Substitutions in a minibinder against an Mrr domain protein

The target is a restriction endonuclease type IV Mrr domain-containing protein.

Target sequence: MRNSSESKEHAELINMMVRHFIGQGARNVRADISGVTTPDVIHGTKQDHVPDLTVDKNGTRIILEAETSSTISDSHTASQWSLFSDAAQKAGGEFHVVVPKGYRGEAQQRATALAIKVHTIWTLS

Starting binder sequence: DLADVFDLELFRTPPDRLEGDGEPPTAVPPARLRPGATPTREQLRELVRRVVARHPEEAAAYLVAEFGPDGDPAELRRMVDEVLAE

Computed backbone of the complex, before any changes:
């Protein structure tokens, strides 16, 4: 469970991606934001997860997960990314991740270690 | 005027840029209240009109994400509905 400072960082990443995708014309926006429709649960063999954000952009379903500076290496994150990457691939969609400034390399290393595809790793520059 | 209560400078000199693998950088312009400002209902409604004009179907989600924890989601959704009914 994230502490208060981490929860704020996580929420800000989600908020930023919602504004970004809507600005690019995405539709059917669902997000873990109070007042926005919650994304659908994605069922796994061992564990179910709800993504932080899903959108439809140009006919493509995007599943996106936000990570804080301290969560990229968590076992919970491994379970989520593996499930969401697999679900996106099976649906012909994309799995994306957003991380804080300076953490793109760590996120890429984690995706490589998990042997999963992340279509786009987003960060602030 | 919206500039009196929102920091519109972010649209001209964005403080942060969003970078994705293989994507050009994109400005991330948050709508933020100027320090000490409290918008009138009409000032807020004018902002809502601008967002609805650009994103009629996703305006509520955009505005909720734009204001974050400082916003009132129910009030923002209600105002979007009112503007759409105009």
């Amino acid at each position: 469970m994230r502490n208060s400072s981490e929860s704020k960082e996580h929420a800000e990443l989600i908020n930023m991606m919602v504004r970004h995708f809507i600005g690019q014309g995405a539709r059917n926006v669902r997000a873990d934001i109070s007042g926005v429709t919650t994304p659908d649960v994605i069922h796994g063999t061992k564990q179910d997860h709800v993504p932080d954000l899903t959108v439809d952009k140009n006919g493509t379903r995007i599943i996106l997960e936000a990570e804080t500076s301290s969560t990229i290496s968590d076992s919970h994150t491994a379970s989520q990314w593996s499930l969401f990457s697999d679900a996106a691939q099976k649906a012909g969609g994309e799995f994306h991740v957003v991380v804080p400034k300076g953490y793109r390399g760590e996120a890429q290393q984690r995706a490589t270690a998990l042997a999963i595809k992340v279509h786009t790793i987003w960060t602030l520059s | 005027d919206l500039a009196d209560v929102f920091d519109l400078e972010l649209f001209r000199t964005p403080p942060d840029r969003l970078e994705g693998d293989g994507e050009p950088p994109t400005a991330v312009p948050p709508a933020r209240l100027r320090p000490g400002a409290t918008p009138t209902r009409e000032q807020l409604r004018e902002l809502v009109r601008r967002v609805v004009a650009r994103h009629p179907e996703e305006a509520a989600a955009y505005l909720v994400a734009e204001f974050g924890p400082d916003g009132d989601p129910a009030e923002l959704r209600r105002m979007v509905d009112e503007v759409l009914a105009e």

All structures and binding effects described here come from computer prediction, not from experiment.

What happens when the binder's third helix receives Y to D at position 62 and A to N at position 65? The pair scores far below the starting design, which remains the template. Y62 lay against target R19 and I22, and A65 against target N15 and V18, but the variant has no reliable bound arrangement. Polar side chains probably suit this largely nonpolar patch poorly.

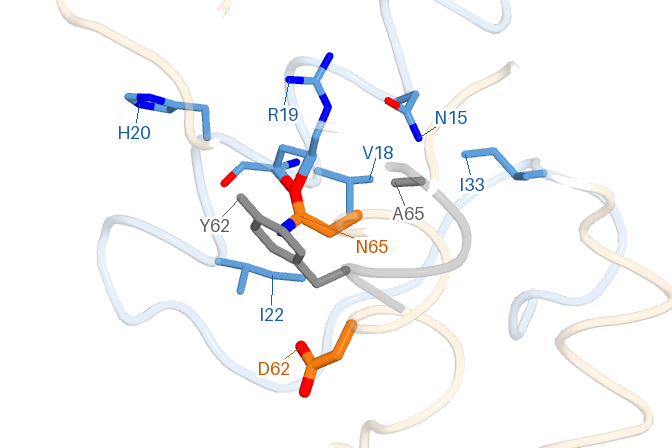
Y to D at position 62 and A to N at position 65 near target N15, V18, R19 and I22, with old side chains gray, new ones orange and target residues blue. Here and below, any dashes link polar atoms that lie close in one sampled model; the text follows the consensus of the predictions, so the two can differ.

How does the binder fare with E to W at loop position 57 and Y to M at position 62? The change is computed to be strongly unfavorable, and the template stands. E57 formed a salt bridge with target R27, which tryptophan cannot do, and methionine lacks the flat ring of Y62. No placement is convincing, so neither loss can be singled out.

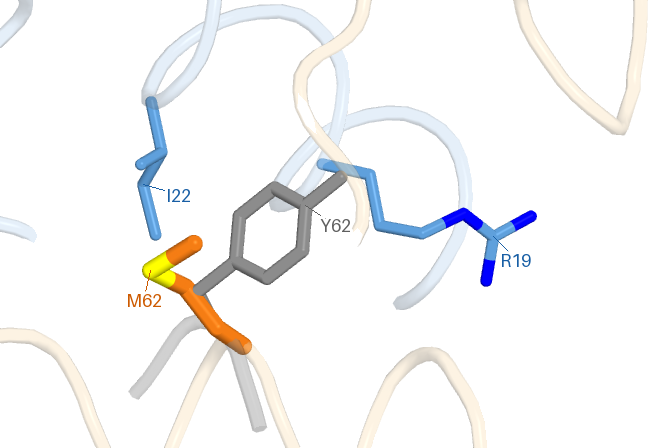
Y to M at position 62, with target R19 and I22.

What about E to Q at position 57 with Y to W at position 62? This round also falls far below the template. Neutral Q57 only hydrogen-bonds to target R27, and W62 meets target I22 but not R19. Binder E23, T26 and V28 also lose their hold on target W122, H20 and M16, respectively.

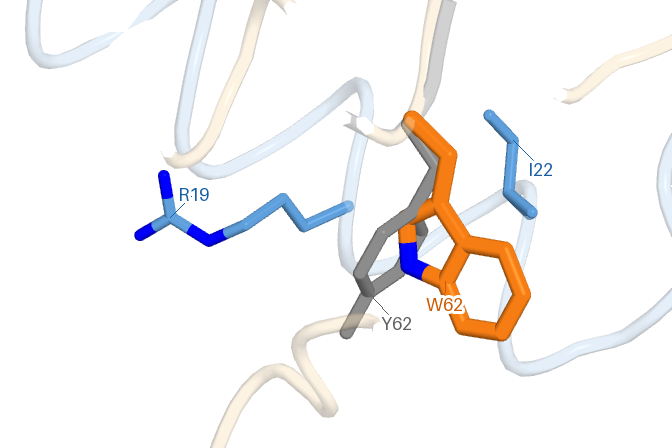
Y to W at position 62, beside target R19 and I22.

Suppose Y to W at position 62 comes instead with P to T at loop position 30? The design scores above the template and replaces it. W62 now covers both target R19 and I22, offering a broad ring to their aliphatic carbons, while T30 only grazes target R19, as proline did. Tryptophan is evidently acceptable here, which casts suspicion on Q57 in the previous round, although the gain cannot be assigned to either substitution alone.

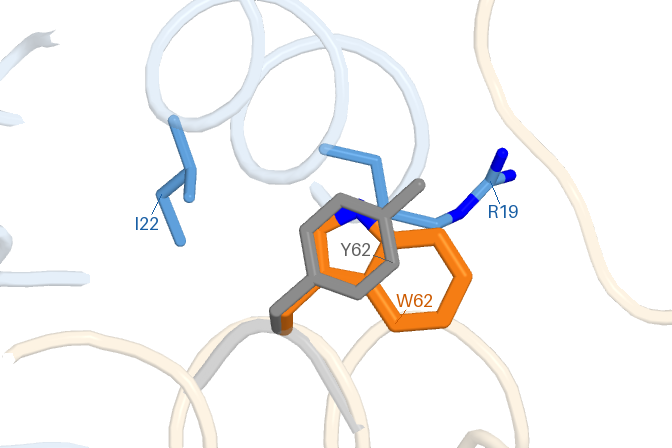
Y to W at position 62, shown with target R19 and I22.

What follows from E to L at loop position 19 and E to D at position 66 in the third helix? The result is computed to be highly unfavorable, so both are dropped. In the template, the backbone of E19 hydrogen-bonds to target R104 and T123, and E66 forms a salt bridge with target R19. The variant cannot be placed with confidence. Aspartate keeps the charge at 66 but may lack the reach.

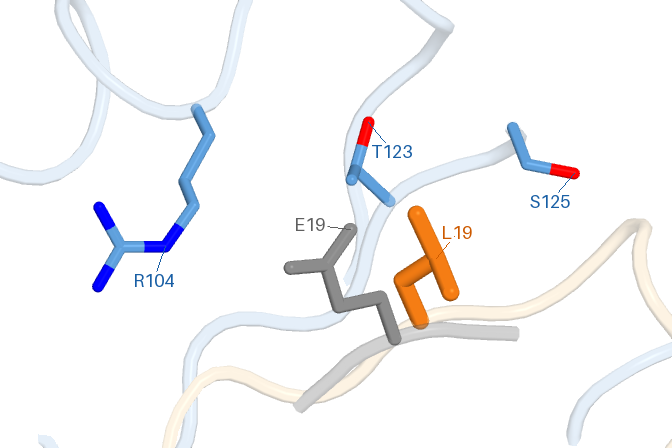
E to L at position 19, with target R104, T123 and S125.

How do the loop substitutions E to D at position 57 and E to N at position 58 compare? They score below the template and are set aside. D57 no longer engages target R27. N58 still meets target I22, but gives up the contacts of E58 with target R27 and V29 and its hydrogen bond to the backbone of target N28. Both side chains are a carbon shorter, which plausibly leaves this target loop out of range.

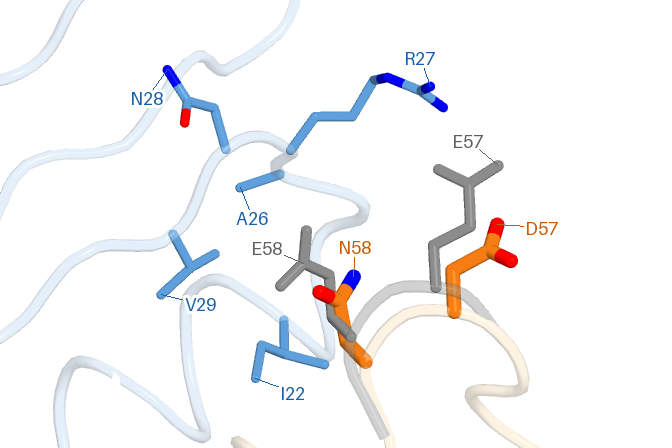
E to D at position 57 and E to N at position 58, near target I22, R27, N28 and V29.

What is the effect of W to Y at position 62 together with A to L at position 65? It is computed to be very unfavorable, leaving the template unchanged. No dependable complex emerges. Since tyrosine served at 62 in the starting design, leucine is the likelier problem: A65 sits close against target N15 and V18, perhaps with no room for a larger group.

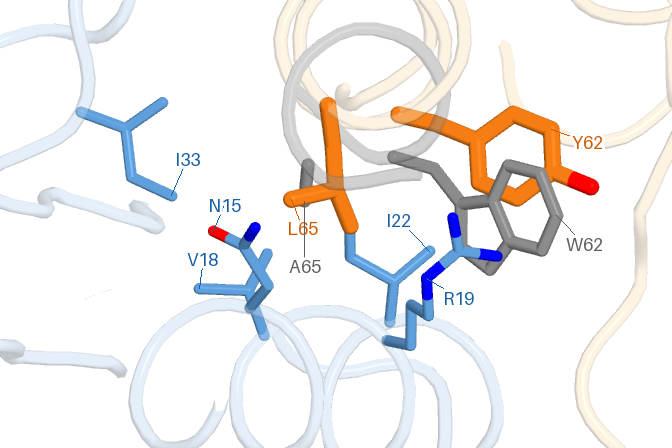
W to Y at position 62 and A to L at position 65, near target N15, V18, R19 and I22.

Where does E to L at position 19 land when paired with V to A at loop position 28? It scores below the template, and the pair is discarded. L19 preserves the backbone hydrogen bonds to target R104 and T123 and adds contact with target S125. V28 rested against target M16, R19 and H20, whereas alanine hardly reaches M16 and R19. That lost nonpolar contact is a reasonable explanation.

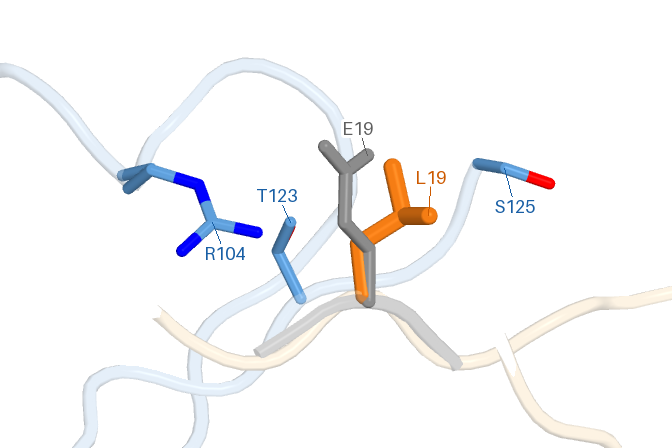
E to L at position 19, beside target R104, T123 and S125.

What do D to P at position 21 and P to L at position 29, both in the binder's long loop, produce? The combination is computed to be unfavorable and is not kept. D21 formed a salt bridge with target R104, touched target T120 and I121, and hydrogen-bonded to the I121 backbone; the backbone of P29 bonded to target R19. Neither replacement holds a lasting contact, and binder V28 slips from target M16 and R19. Adding one rigid proline and removing another may reshape the loop.

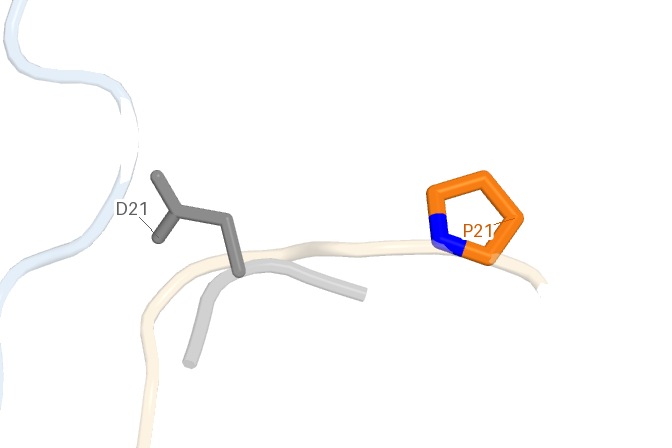
D to P at position 21, with the old binder overlaid on the new pose and no target residue near enough to draw.

And E to D at position 19 with H to F at loop position 55? This pair is computed to be favorable and becomes the template. D19 retains the backbone bonds, adds a salt bridge with target R104 and touches target S125. F55 lies against target I22 and G23 just as histidine did, but its ring is more hydrophobic. Either could account for the gain.

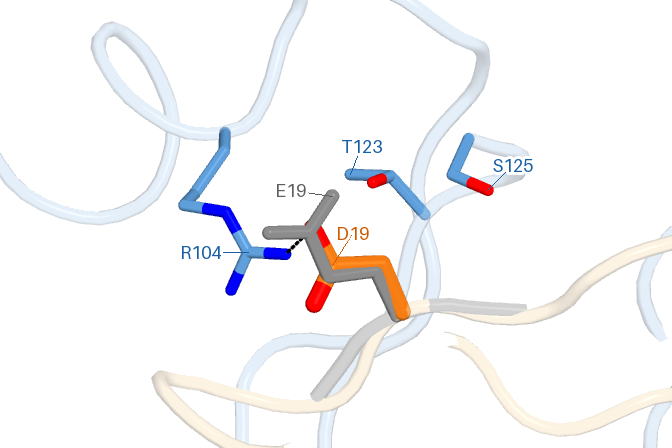
E to D at position 19, with target R104, T123 and S125.

How does the design respond to G to V at loop position 20 and E to Q at position 66? It scores above the template, and both substitutions are carried forward. Glycine only skimmed the target, while V20 settles against T120 and W122 on a target strand. Binder L18 also gains target L124, and D19 hydrogen-bonds to target S125. Q66 stays against target R19 without a salt bridge, D19 loses its salt bridge to target R104, and D21 leaves target I121. The added nonpolar contact may outweigh these losses.

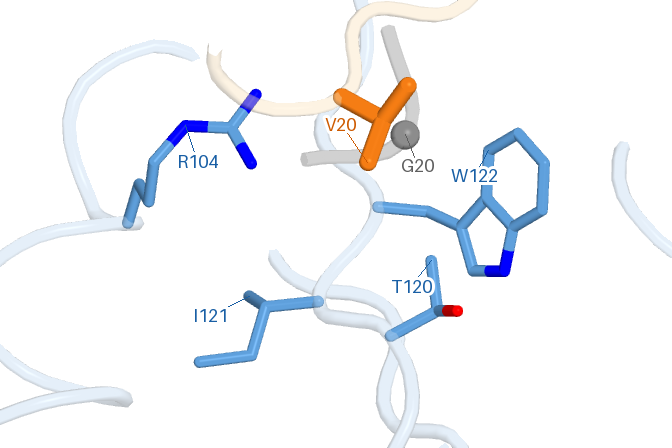
G to V at position 20, near target R104, T120, I121 and W122.

What comes of the loop substitutions D to A at position 16 and R to M at position 17? They are computed to be unfavorable, so the template stays. D16 lay against target M16 and formed a salt bridge with target R19; alanine loses the bridge and only brushes M16. M17 keeps its backbone-to-backbone bond with target S125, though a further hydrogen bond to that residue disappears. The lost charge pairing is a plausible cost.

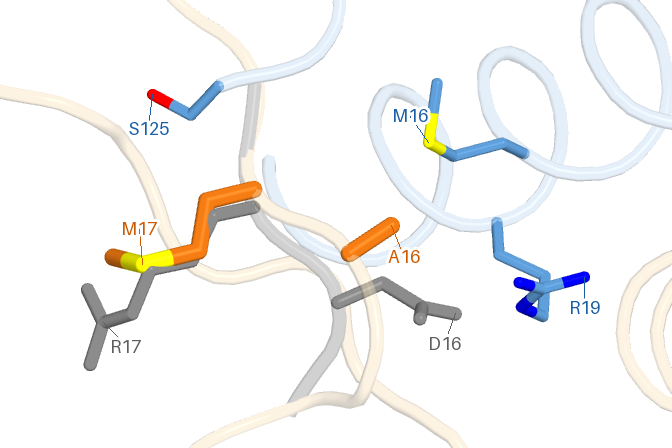
D to A at position 16 and R to M at position 17, with target M16, R19 and S125.

How do V to I at position 20 and D to T at position 21 perform? They score far below the template and are rejected. Although larger than valine, I20 loses target W122 and scarcely meets T120, while T21 makes only faint contact with target R104. The fit at 20 may be exacting, and threonine also removes a negative charge beside that arginine.

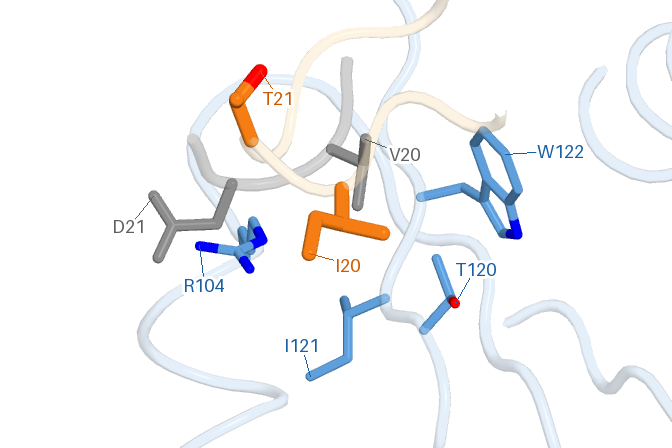
V to I at position 20 and D to T at position 21, near target R104, T120 and W122.

What if the loop takes D to W at position 16 and L to S at position 18? The outcome is computed to be strongly unfavorable, and neither is retained. L18 nestled among target M16, M17, H20, W122 and L124, but small, polar serine keeps only W122. W16 reaches target M16, H20 and W122, without the salt bridge to target R19. The binder shifts, and its backbone pairing with target T123 and S125 breaks, suggesting that leucine helps anchor this stretch.

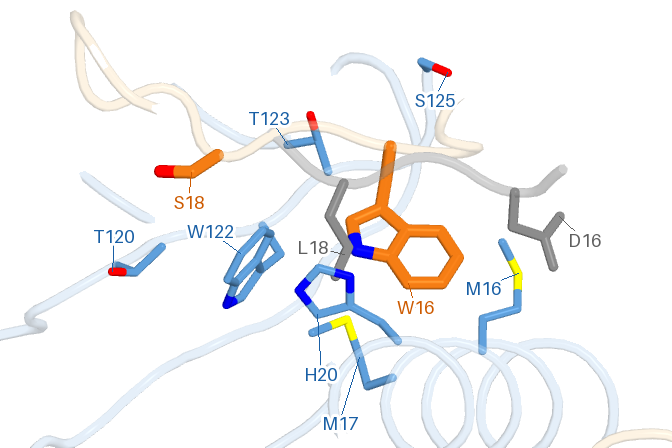
D to W at position 16 and L to S at position 18, with the old binder overlaid on the new pose, near target M16, M17, H20 and W122.

What results from T to Q at position 30 and R to Q at position 77 in the fourth helix? The variant scores below the template, which is kept. In the current template T30 hydrogen-bonds to target R19, and R77 to the backbone of target G35. Both bonds vanish. Glutamine can make hydrogen bonds, but its length and shape apparently suit neither site.

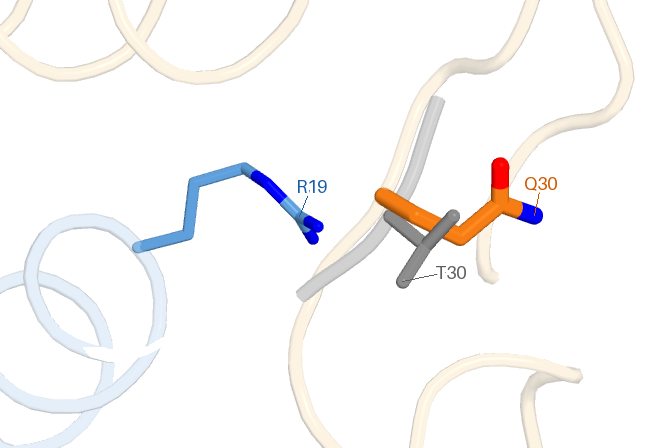
T to Q at position 30, with target R19.

How does the binder take V to L at position 28 and F to W at position 55? The pair is computed to be very unfavorable and is left behind. Local contacts do not explain this: L28 still meets target M16, R19 and H20, and W55 keeps target I22 and G23 while adding a hydrogen bond to the I22 backbone. However, binder D16 and L18 lose target M16, and L18 loses target L124, so the extra bulk may unsettle the loop.

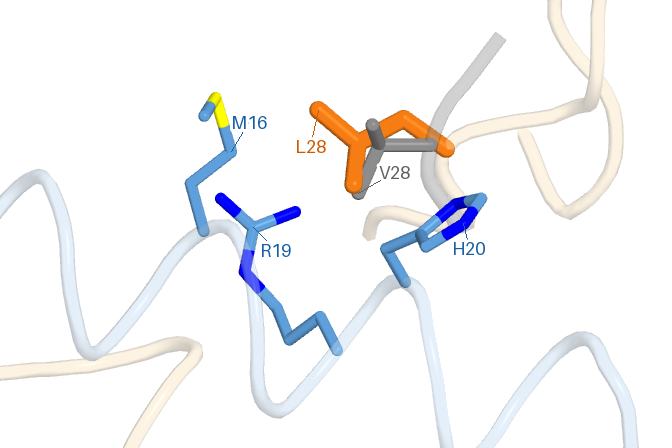
V to L at position 28, with target M16, R19 and H20.

What happens with R to M at position 17 and E to A at position 58? The design scores about level with the template, which stays in place. M17 again keeps the backbone pairing with target S125. A58 retains target I22 but loses V29 and the bond to N28. These losses seem affordable, which points toward positions 16 and 57 as the costlier changes in the earlier rounds that altered 17 and 58.

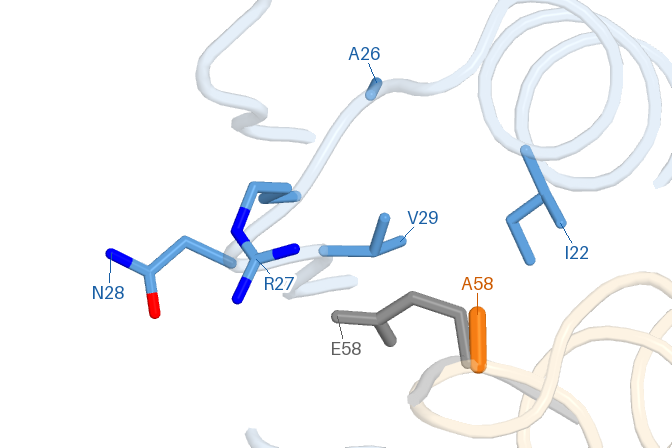
E to A at position 58, near target I22, R27, N28 and V29.

The best design is the template with D19, V20, T30, F55, W62 and Q66. It scores far above the starting design, and its modelled interface is confident.

Final binder sequence: DLADVFDLELFRTPPDRLDVDGEPPTAVPTARLRPGATPTREQLRELVRRVVARFPEEAAAWLVAQFGPDGDPAELRRMVDEVLAE

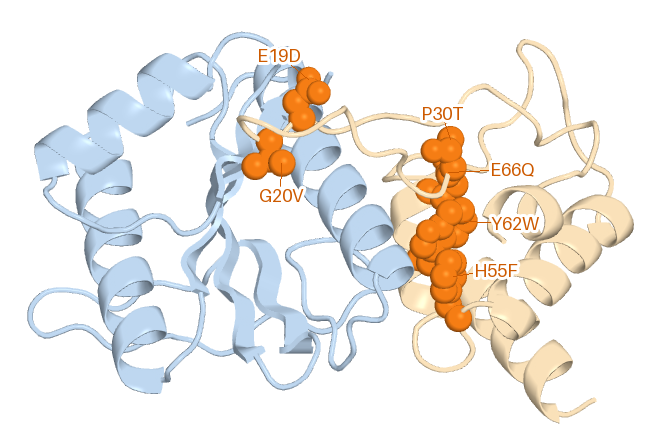
The whole final complex, with the target pale blue, the binder pale orange and side chains that differ from the start as orange spheres.

Substitutions came in pairs, so preferences at single positions are inferences. The predictions favor a binder loop whose backbone at 17 and 19 pairs with target S125 and T123, supported by well-fitted nonpolar side chains: leucine at 18 among target M16, M17, H20, W122 and L124, valine at 20 against target T120 and W122, and valine at 28 against target M16, R19 and H20. Around target I22 they favor aromatic rings, phenylalanine at 55 and tryptophan at 62, with a small alanine at 65 facing target N15 and V18.

Polar positions appear to need the proper reach as well as chemistry: aspartate at 16, threonine at 30 and glutamine at 66 for target R19, aspartate at 19 and 21 near target R104, glutamate at 57 for target R27, and arginine at 77 for target G35. The side chains at 17 and 58 look more forgiving. The predictions argue against enlarging the residues at 20, 28, 55 and 65 beyond these choices, shrinking those at 18 and 28, removing the acids at 16, 21 and 57, or moving prolines within the loop.